# Mutations in a nanobody directed at an antitoxin Xre-like protein

The target was the antitoxin Xre-like helix-turn-helix domain-containing protein from Alteromonadaceae.

Target sequence: MTRHDRTVEQPEQFDTAQVAKTSLKVFFNICDKWGLNTDEALRLMGEPSRDTFTKWKQGGATKLTQDQLARVSITLGVYKALRLLFPTTEQAHGWINKPSTHFGGKPAREYFCIGNLTNMLDLRKYLDSVIHSN

Starting nanobody, numbered sequentially along the chain: DVQLVESGGGLVQPGGSLRLSCAASESISGIFFMAWYRQGPGEQRELVAVILTNGSAAYADSVKGRFTISRDNAKNMVYLLMSNLRPEDTAVYYCNRLDGGPWGQGTQVTVSS

Structure prediction before any mutation:
Amino acid sequence: MTRHDRTVEQPEQFDTAQVAKTSLKVFFNICDKWGLNTDEALRLMGEPSRDTFTKWKQGGATKLTQDQLARVSITLGVYKALRLLFPTTEQAHGWINKPSTHFGGKPAREYFCIGNLTNMLDLRKYLDSVIHSN
Amino acid sequence: DVQLVESGGGLVQPGGSLRLSCAASESISGIFFMAWYRQGPGEQRELVAVILTNGSAAYADSVKGRFTISRDNAKNMVYLLMSNLRPEDTAVYYCNRLDGGPWGQGTQVTVSS
């Protein structure tokens, strides 16, 4: 077992700055396009510290955990599904904010931005089912 | 759903090399993250390497410098080149997308002296 700064209990880190920066750039662009606030974005990323989140927004990330990478991937998957479903950028970017019958008349944004992985994956699966039924 | 078939595993001595392949049933060009995972006996499946559509890759600390992930979007293939293999690399290796698709059967890698 090698010595390093992390304790045995710290999450596995993926140490390539380019992957972290590219992944977070994609994530923040999506958040901006959907109009998400800081608290919503924090929940989607598993509630890192606000100091960490600020550094990410400034392009200072060098590592992400497996969980954080998965959250970016799911968020992008939802974004891409919406881009497939709608003919215009405005409709695709706006859908998550509109009332949804599937979510009890509330925007899917509320369900997704609770930020637990189950809800995030459920929205992704729902959109996949809508795509296949078209 | 994209079906994934892993291959290329086997028995190899410490310090040896293997190249794992992952064949996808559908196009992977639109899948932003492709990844290799592994699962040792009695362990949880863990992420080993990830590759973006643009070819940028990241690795778990335990395999950095020894493993190389690559993807060929035209052939719907993902690869894992493993070198300088160690007994602790013994596991079933799985390919998948990070956003949670179905798992293939995996391919067994056994590193034994």

All structures and binding outcomes described here were predicted by computation, and none was measured.

## L98G

The predicted affinity of the L98G candidate decreased relative to the starting design, which remained the incumbent. In CDR3, L98 had packed against target L69 and S73, whereas glycine made only a backbone hydrogen bond to S73, and the pose shifted. That bond probably could not compensate for the lost nonpolar surface.

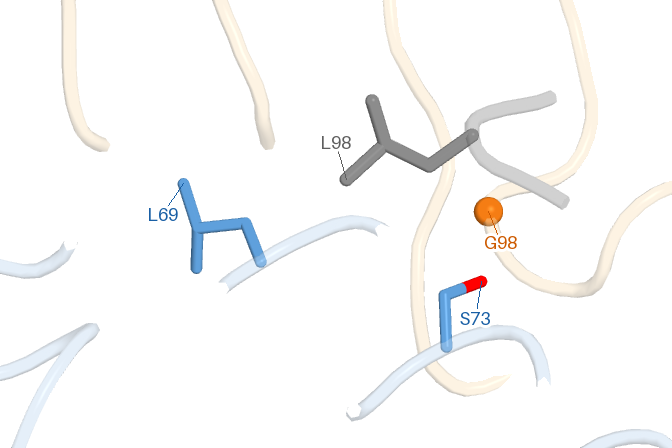
L98G beside target L69 and S73, with the old side chain in gray, the new one in orange and target residues in blue. These views use one predicted model apiece and draw its polar contacts as dashes; the text follows the consensus of the predictions, so the two can differ.

## L52F and G100L

The combination of L52F and G100L was predicted to be severely detrimental. In CDR2, L52 had rested on target V19 and T22, while G100 in CDR3 had only grazed target R124. Both mutations added bulk and may have crowded the interface, but no reliable pose emerged to show which mattered.

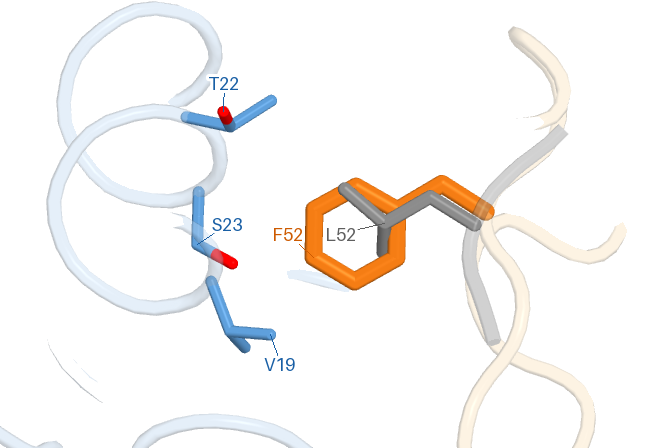
L52F beside target V19, T22 and S23.

## F33V and A58L

Adopting F33V and A58L resulted in a large loss of predicted binding. F33 in CDR1 had lain against target V72 and S73, and A58 in CDR2 against target F14 and V19. The candidate could not be placed with confidence. Valine may have underfilled the first site, or leucine overfilled the second.

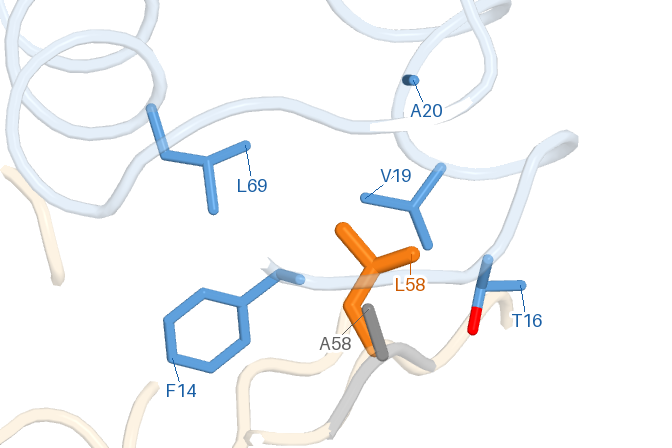
A58L, laid onto the earlier design's pose, near target F14, T16 and V19.

## A58D and D99W

The binder with A58D and D99W fell far short of the incumbent in predicted binding. In CDR3, D99 had formed a salt bridge with target R124 and backbone hydrogen bonds to S73 and R124. Tryptophan replaced that charge with a large ring, while D58 introduced a charge where alanine had met target F14 and V19. Either change could have been responsible, and the binding geometry remained uncertain.

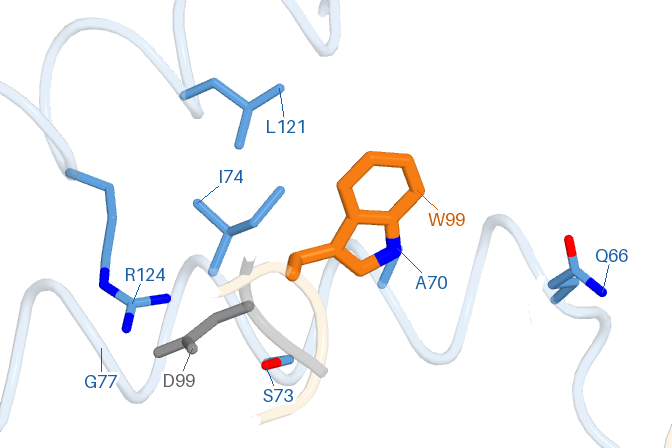
D99W among target residues including S73, I74 and R124.

## F32H

Once the binder acquired F32H, the modelled complex was about as stable as before, and the incumbent was retained. F32 in CDR1 had contacted target V26 and L76, of which histidine kept only L76. A smaller, more polar aromatic ring thus appeared tolerable here, although it offered no advantage.

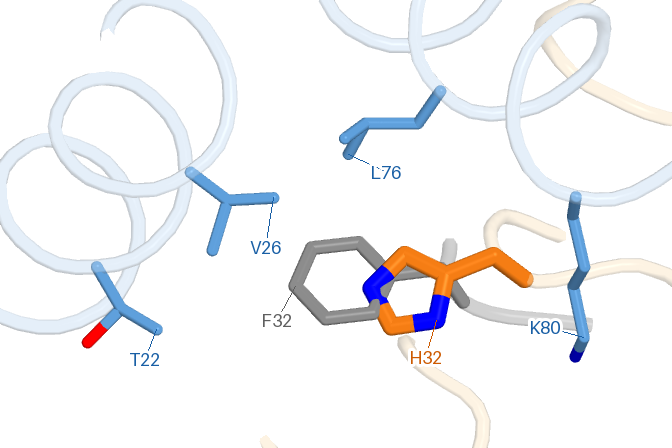
F32H beside target T22, V26, L76 and K80.

## L98Q and D99N

With L98Q and D99N in place, predicted binding was far weaker than for the incumbent. Glutamine put a polar amide where leucine had met target L69, and asparagine removed the charge that had paired with target R124. The candidate had no dependable pose, and the two effects could not be separated.

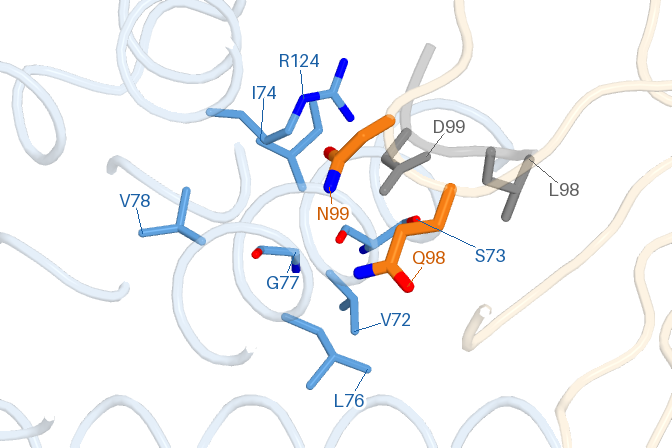
L98Q and D99N, laid onto the earlier design's pose, near target S73, I74 and R124.

## L52K and L98T

The computed affinity of the candidate carrying L52K and L98T decreased sharply. K52 scarcely reached target V19 and T22, against which leucine had packed. T98 hydrogen-bonded to target S73 but gave up the contact with L69. The simultaneous weakening of two nonpolar patches plausibly outweighed the new bond.

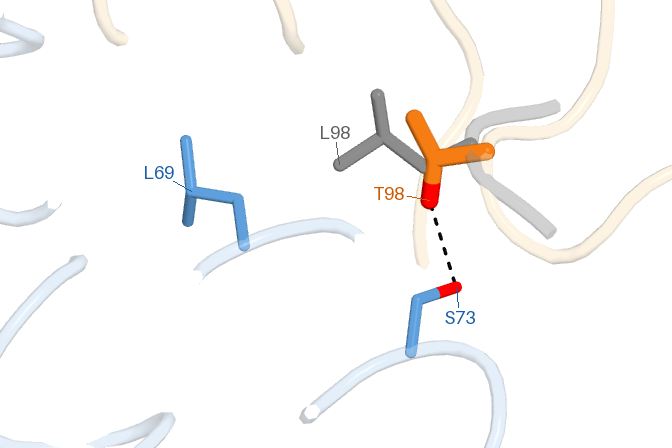
L98T beside target L69 and S73.

## L98Y

For L98Y alone, the computed verdict was strongly detrimental. Tyrosine packed against target L69 and A70 and hydrogen-bonded to the backbone of Q66. However, the pose shifted, and binder G30, L47 and A57 lost their backbone hydrogen bonds to target K80, Q66 and T16, respectively. The long aromatic side chain seemed to fit only at the expense of contacts elsewhere.

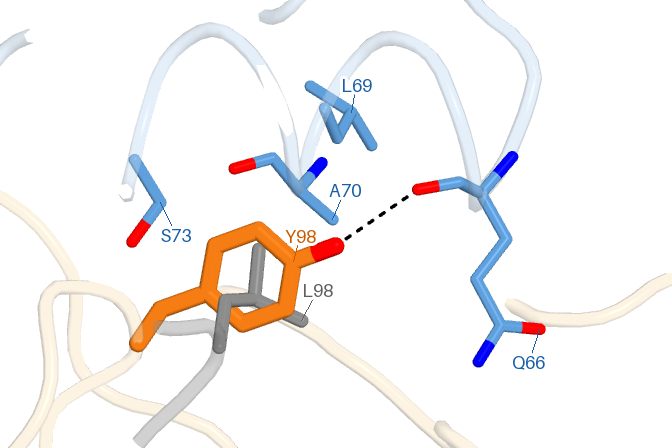
L98Y beside target Q66, L69, A70 and S73.

## N54T and A58D

Taking on N54T and A58D in CDR2 led to a large predicted loss of binding. N54 had brushed target T22, and threonine made no persistent contact. D58 hydrogen-bonded to target T16 and stayed against V19, but in the shifted pose neither it nor binder A60 packed against target F14. Together with the earlier aspartate candidate, this suggested that a carboxylate suited this largely nonpolar site poorly.

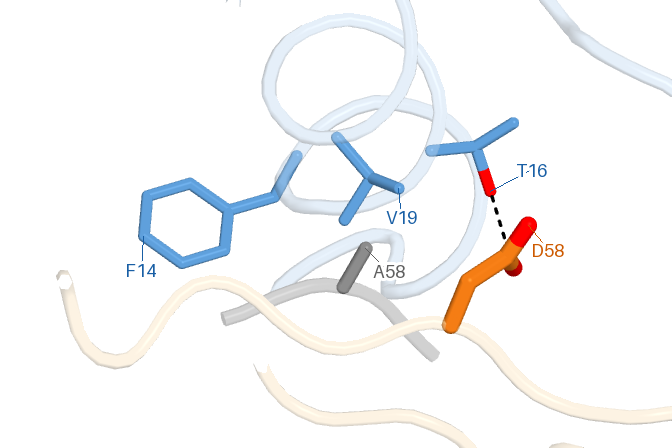
A58D beside target F14, T16 and V19.

## F33Y

The binder with F33Y was predicted to outbind the incumbent and replaced it. Tyrosine preserved the ring's packing against target V72 and S73, extended it to L69, and added a hydrogen bond to S23. The pose shifted, and binder D61 gained a salt bridge with target K63. The hydroxyl probably helped by finding a polar partner while the ring continued to cover nonpolar surface.

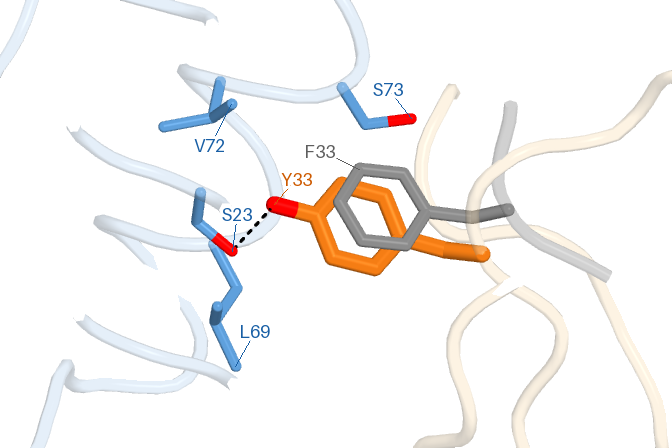
F33Y beside target S23, L69, V72 and S73.

## A57R and A58N

When the F33Y incumbent acquired A57R and A58N, the modelled complex became far less stable. In CDR2, A57 had lightly touched the target's F14 to T16 loop segment, and A58 had sat against target T16 and V19. Larger polar side chains may have prevented this close approach, although no trustworthy pose was available to confirm it.

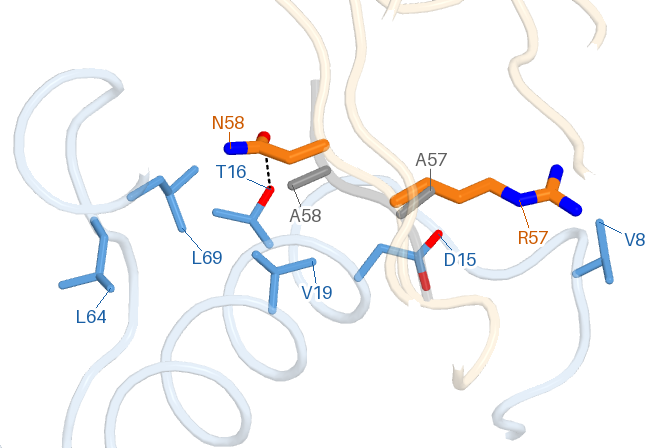
A57R and A58N near target residues including D15, T16 and V19.

## G30Y and A58I

With G30Y and A58I present, computed binding was much weaker than for the incumbent. In CDR1, the backbone hydrogen bond from G30 to target K80 gave way to tyrosine packing against K80 and L84. I58 contacted target F14, Q18 and V19. These contacts belonged to a different pose, suggesting that the previous arrangement could not accommodate one or both larger residues.

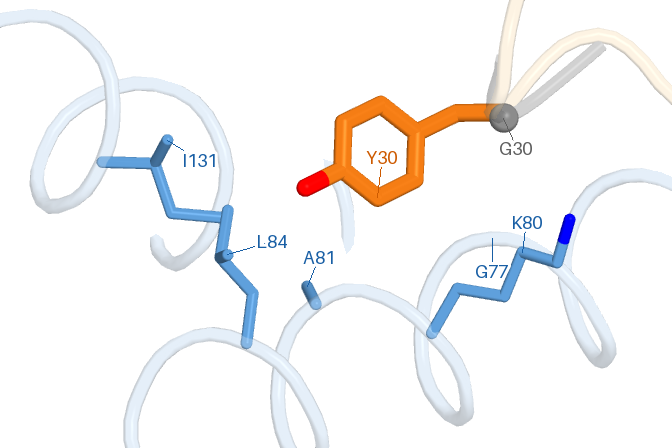
G30Y near target K80, A81 and L84, with the old binder laid onto the new pose.

## S56R and L98F

Predicted affinity decreased for the candidate with S56R and L98F. In CDR2, R56 replaced marginal contacts with a salt bridge to target D15 and packing against Q18. F98 kept target L69 and added packing and a backbone hydrogen bond to S73. Binder D99 lost its salt bridge with target R124, but given these gains the contacts did not clearly explain the decline.

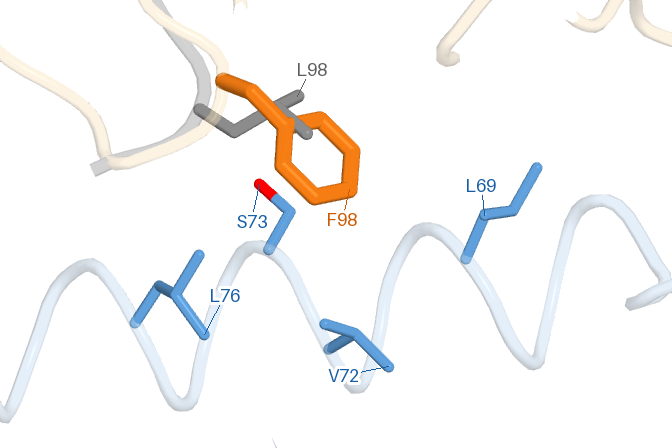
L98F near target L69, V72, S73 and L76, with the old binder laid onto the new pose.

## Y59D and D99S

The pairing of Y59D and D99S was predicted to be beneficial, and both joined F33Y in the incumbent. Position 59 in CDR2 only skimmed target T16 before and after. S99 gave up the aspartate's packing against target S73 and I74 and its salt bridge with R124, which was evidently dispensable in this setting. Elsewhere, binder F32 gained contact with target S23, and binder K64 no longer lay near the like charge of target K63. These indirect changes may have helped, but neither mutation could be credited alone.

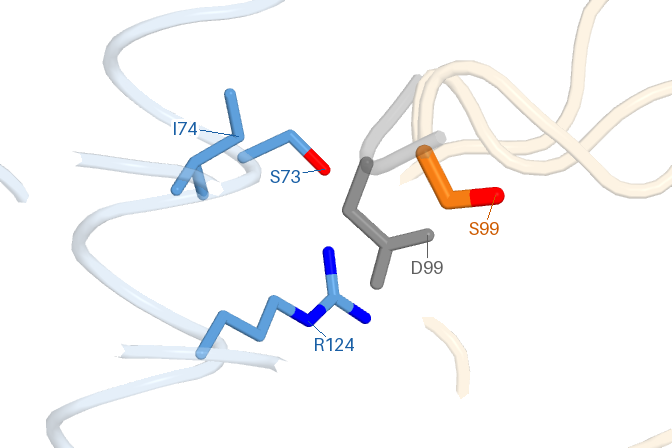
D99S beside target S73, I74 and R124.

## I51Y and R97M

Introducing I51Y and R97M produced a large loss of modelled binding. Y51 in CDR2 just reached target E9, whereas isoleucine had made no steady contact. M97 in CDR3 removed a positive charge near target R124 but formed no lasting contact itself. The pose shifted, breaking the hydrogen bond from binder G30 to target K80. One or both original residues may have supported the shape of the binding loops.

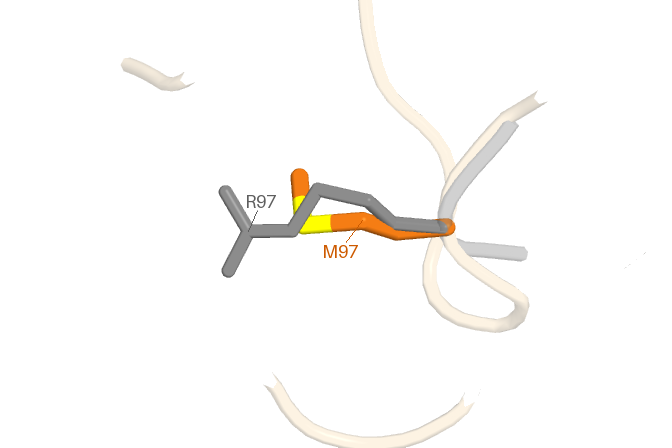
R97M, with the old binder laid onto the new pose and no target residue close enough to be drawn.

## D59Y and L98I

The binder with D59Y and L98I surpassed the incumbent in predicted binding and was carried forward. D59Y restored the original tyrosine, which lightly touched target Q13, F14 and D15. I98 kept the contact with target L69 and the backbone hydrogen bond to S73, and added packing against A70 and S73. In the shifted pose, binder L47, A58 and A60 all regained target F14. The branching of isoleucine may have fitted the helix better, although its effect was not isolated.

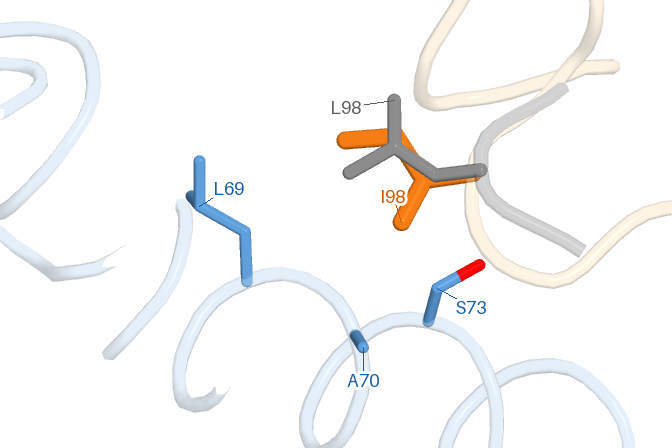
L98I near target L69, A70 and S73, with the old binder laid onto the new pose.

## Y33M and A58T

After the binder acquired Y33M and A58T, the complex was predicted to be far less stable. Methionine still reached target L69 and V72 but lost the hydrogen bond to S23 and the packing against S73. T58 gained a hydrogen bond to target T16 while losing F14. The new bond apparently did not offset the losses at the two sites.

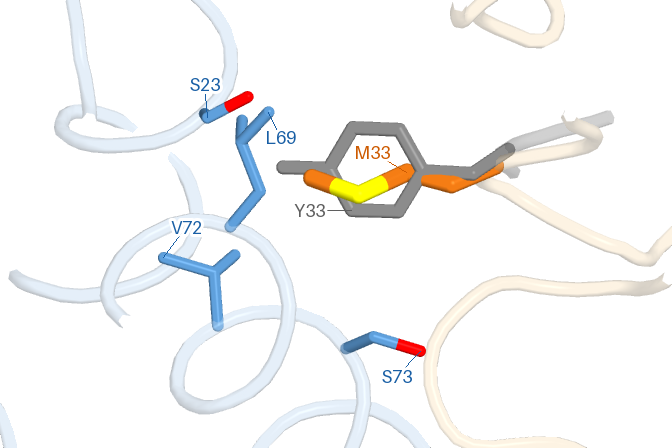
Y33M beside target S23, L69, V72 and S73.

## Y33W and Y59F

With Y33W and Y59F in place, predicted binding was far weaker than for the incumbent. Y59F removed a hydroxyl from a peripheral residue, while Y33W put a larger ring where tyrosine had bridged target S23 and the helix bearing V72. Crowding at position 33 seemed the likelier cause, but this paired candidate yielded no credible pose in which to check it.

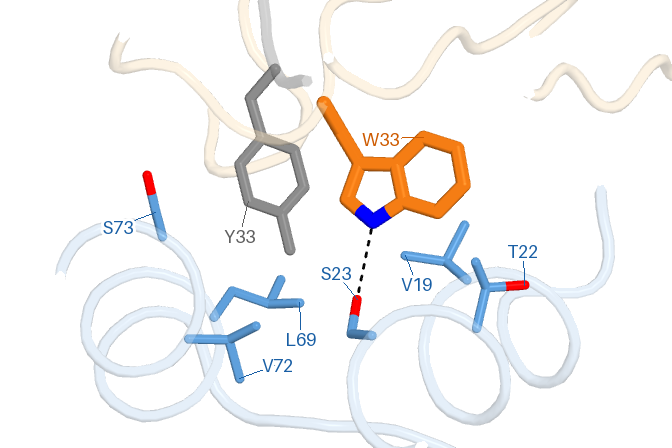
Y33W among target V19, T22, S23, L69, V72 and S73.

## The design with F33Y, L98I and D99S

The best design overall carried F33Y, L98I and D99S. It was predicted to bind far better than the starting nanobody, and its interface was modelled with confidence.

Final sequence: DVQLVESGGGLVQPGGSLRLSCAASESISGIFYMAWYRQGPGEQRELVAVILTNGSAAYADSVKGRFTISRDNAKNMVYLLMSNLRPEDTAVYYCNRISGGPWGQGTQVTVSS

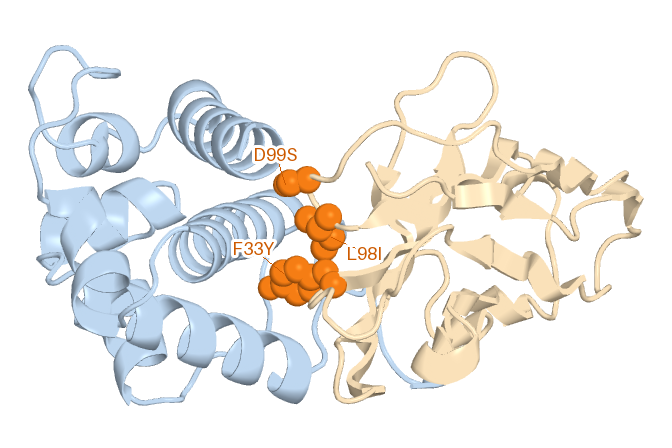
The whole final complex, with the target in pale blue, the binder in pale orange and side chains that differ from the start as orange spheres.

Against the target's helices, the predictions favored tyrosine at binder position 33, where it covered target L69, V72 and S73 and hydrogen-bonded to S23. At position 98 they favored a medium-sized aliphatic side chain, with isoleucine meeting target L69, A70 and S73 in the best design. Leucine remained at position 52 against target V19 and T22, while position 32 accepted either phenylalanine or histidine. Serine sufficed at position 99, where it finally lay against target I74 and made a backbone hydrogen bond to R124.

Around target F14, the favored design kept a small alanine at position 58, flanked by framework L47 and A60, with binder K64 pairing with target D15 nearby. It also preserved the backbone hydrogen bonds from binder G30 and A57 to target K80 and T16.

The predictions most directly disfavored glycine and tyrosine at position 98. On the less certain evidence of paired mutations, they also disfavored phenylalanine or polar residues there, larger residues at 30 and 58, valine, methionine or tryptophan at 33, and phenylalanine or lysine at 52. Overall, they favored closely fitting nonpolar side chains, with polar groups added where the existing packing could be kept.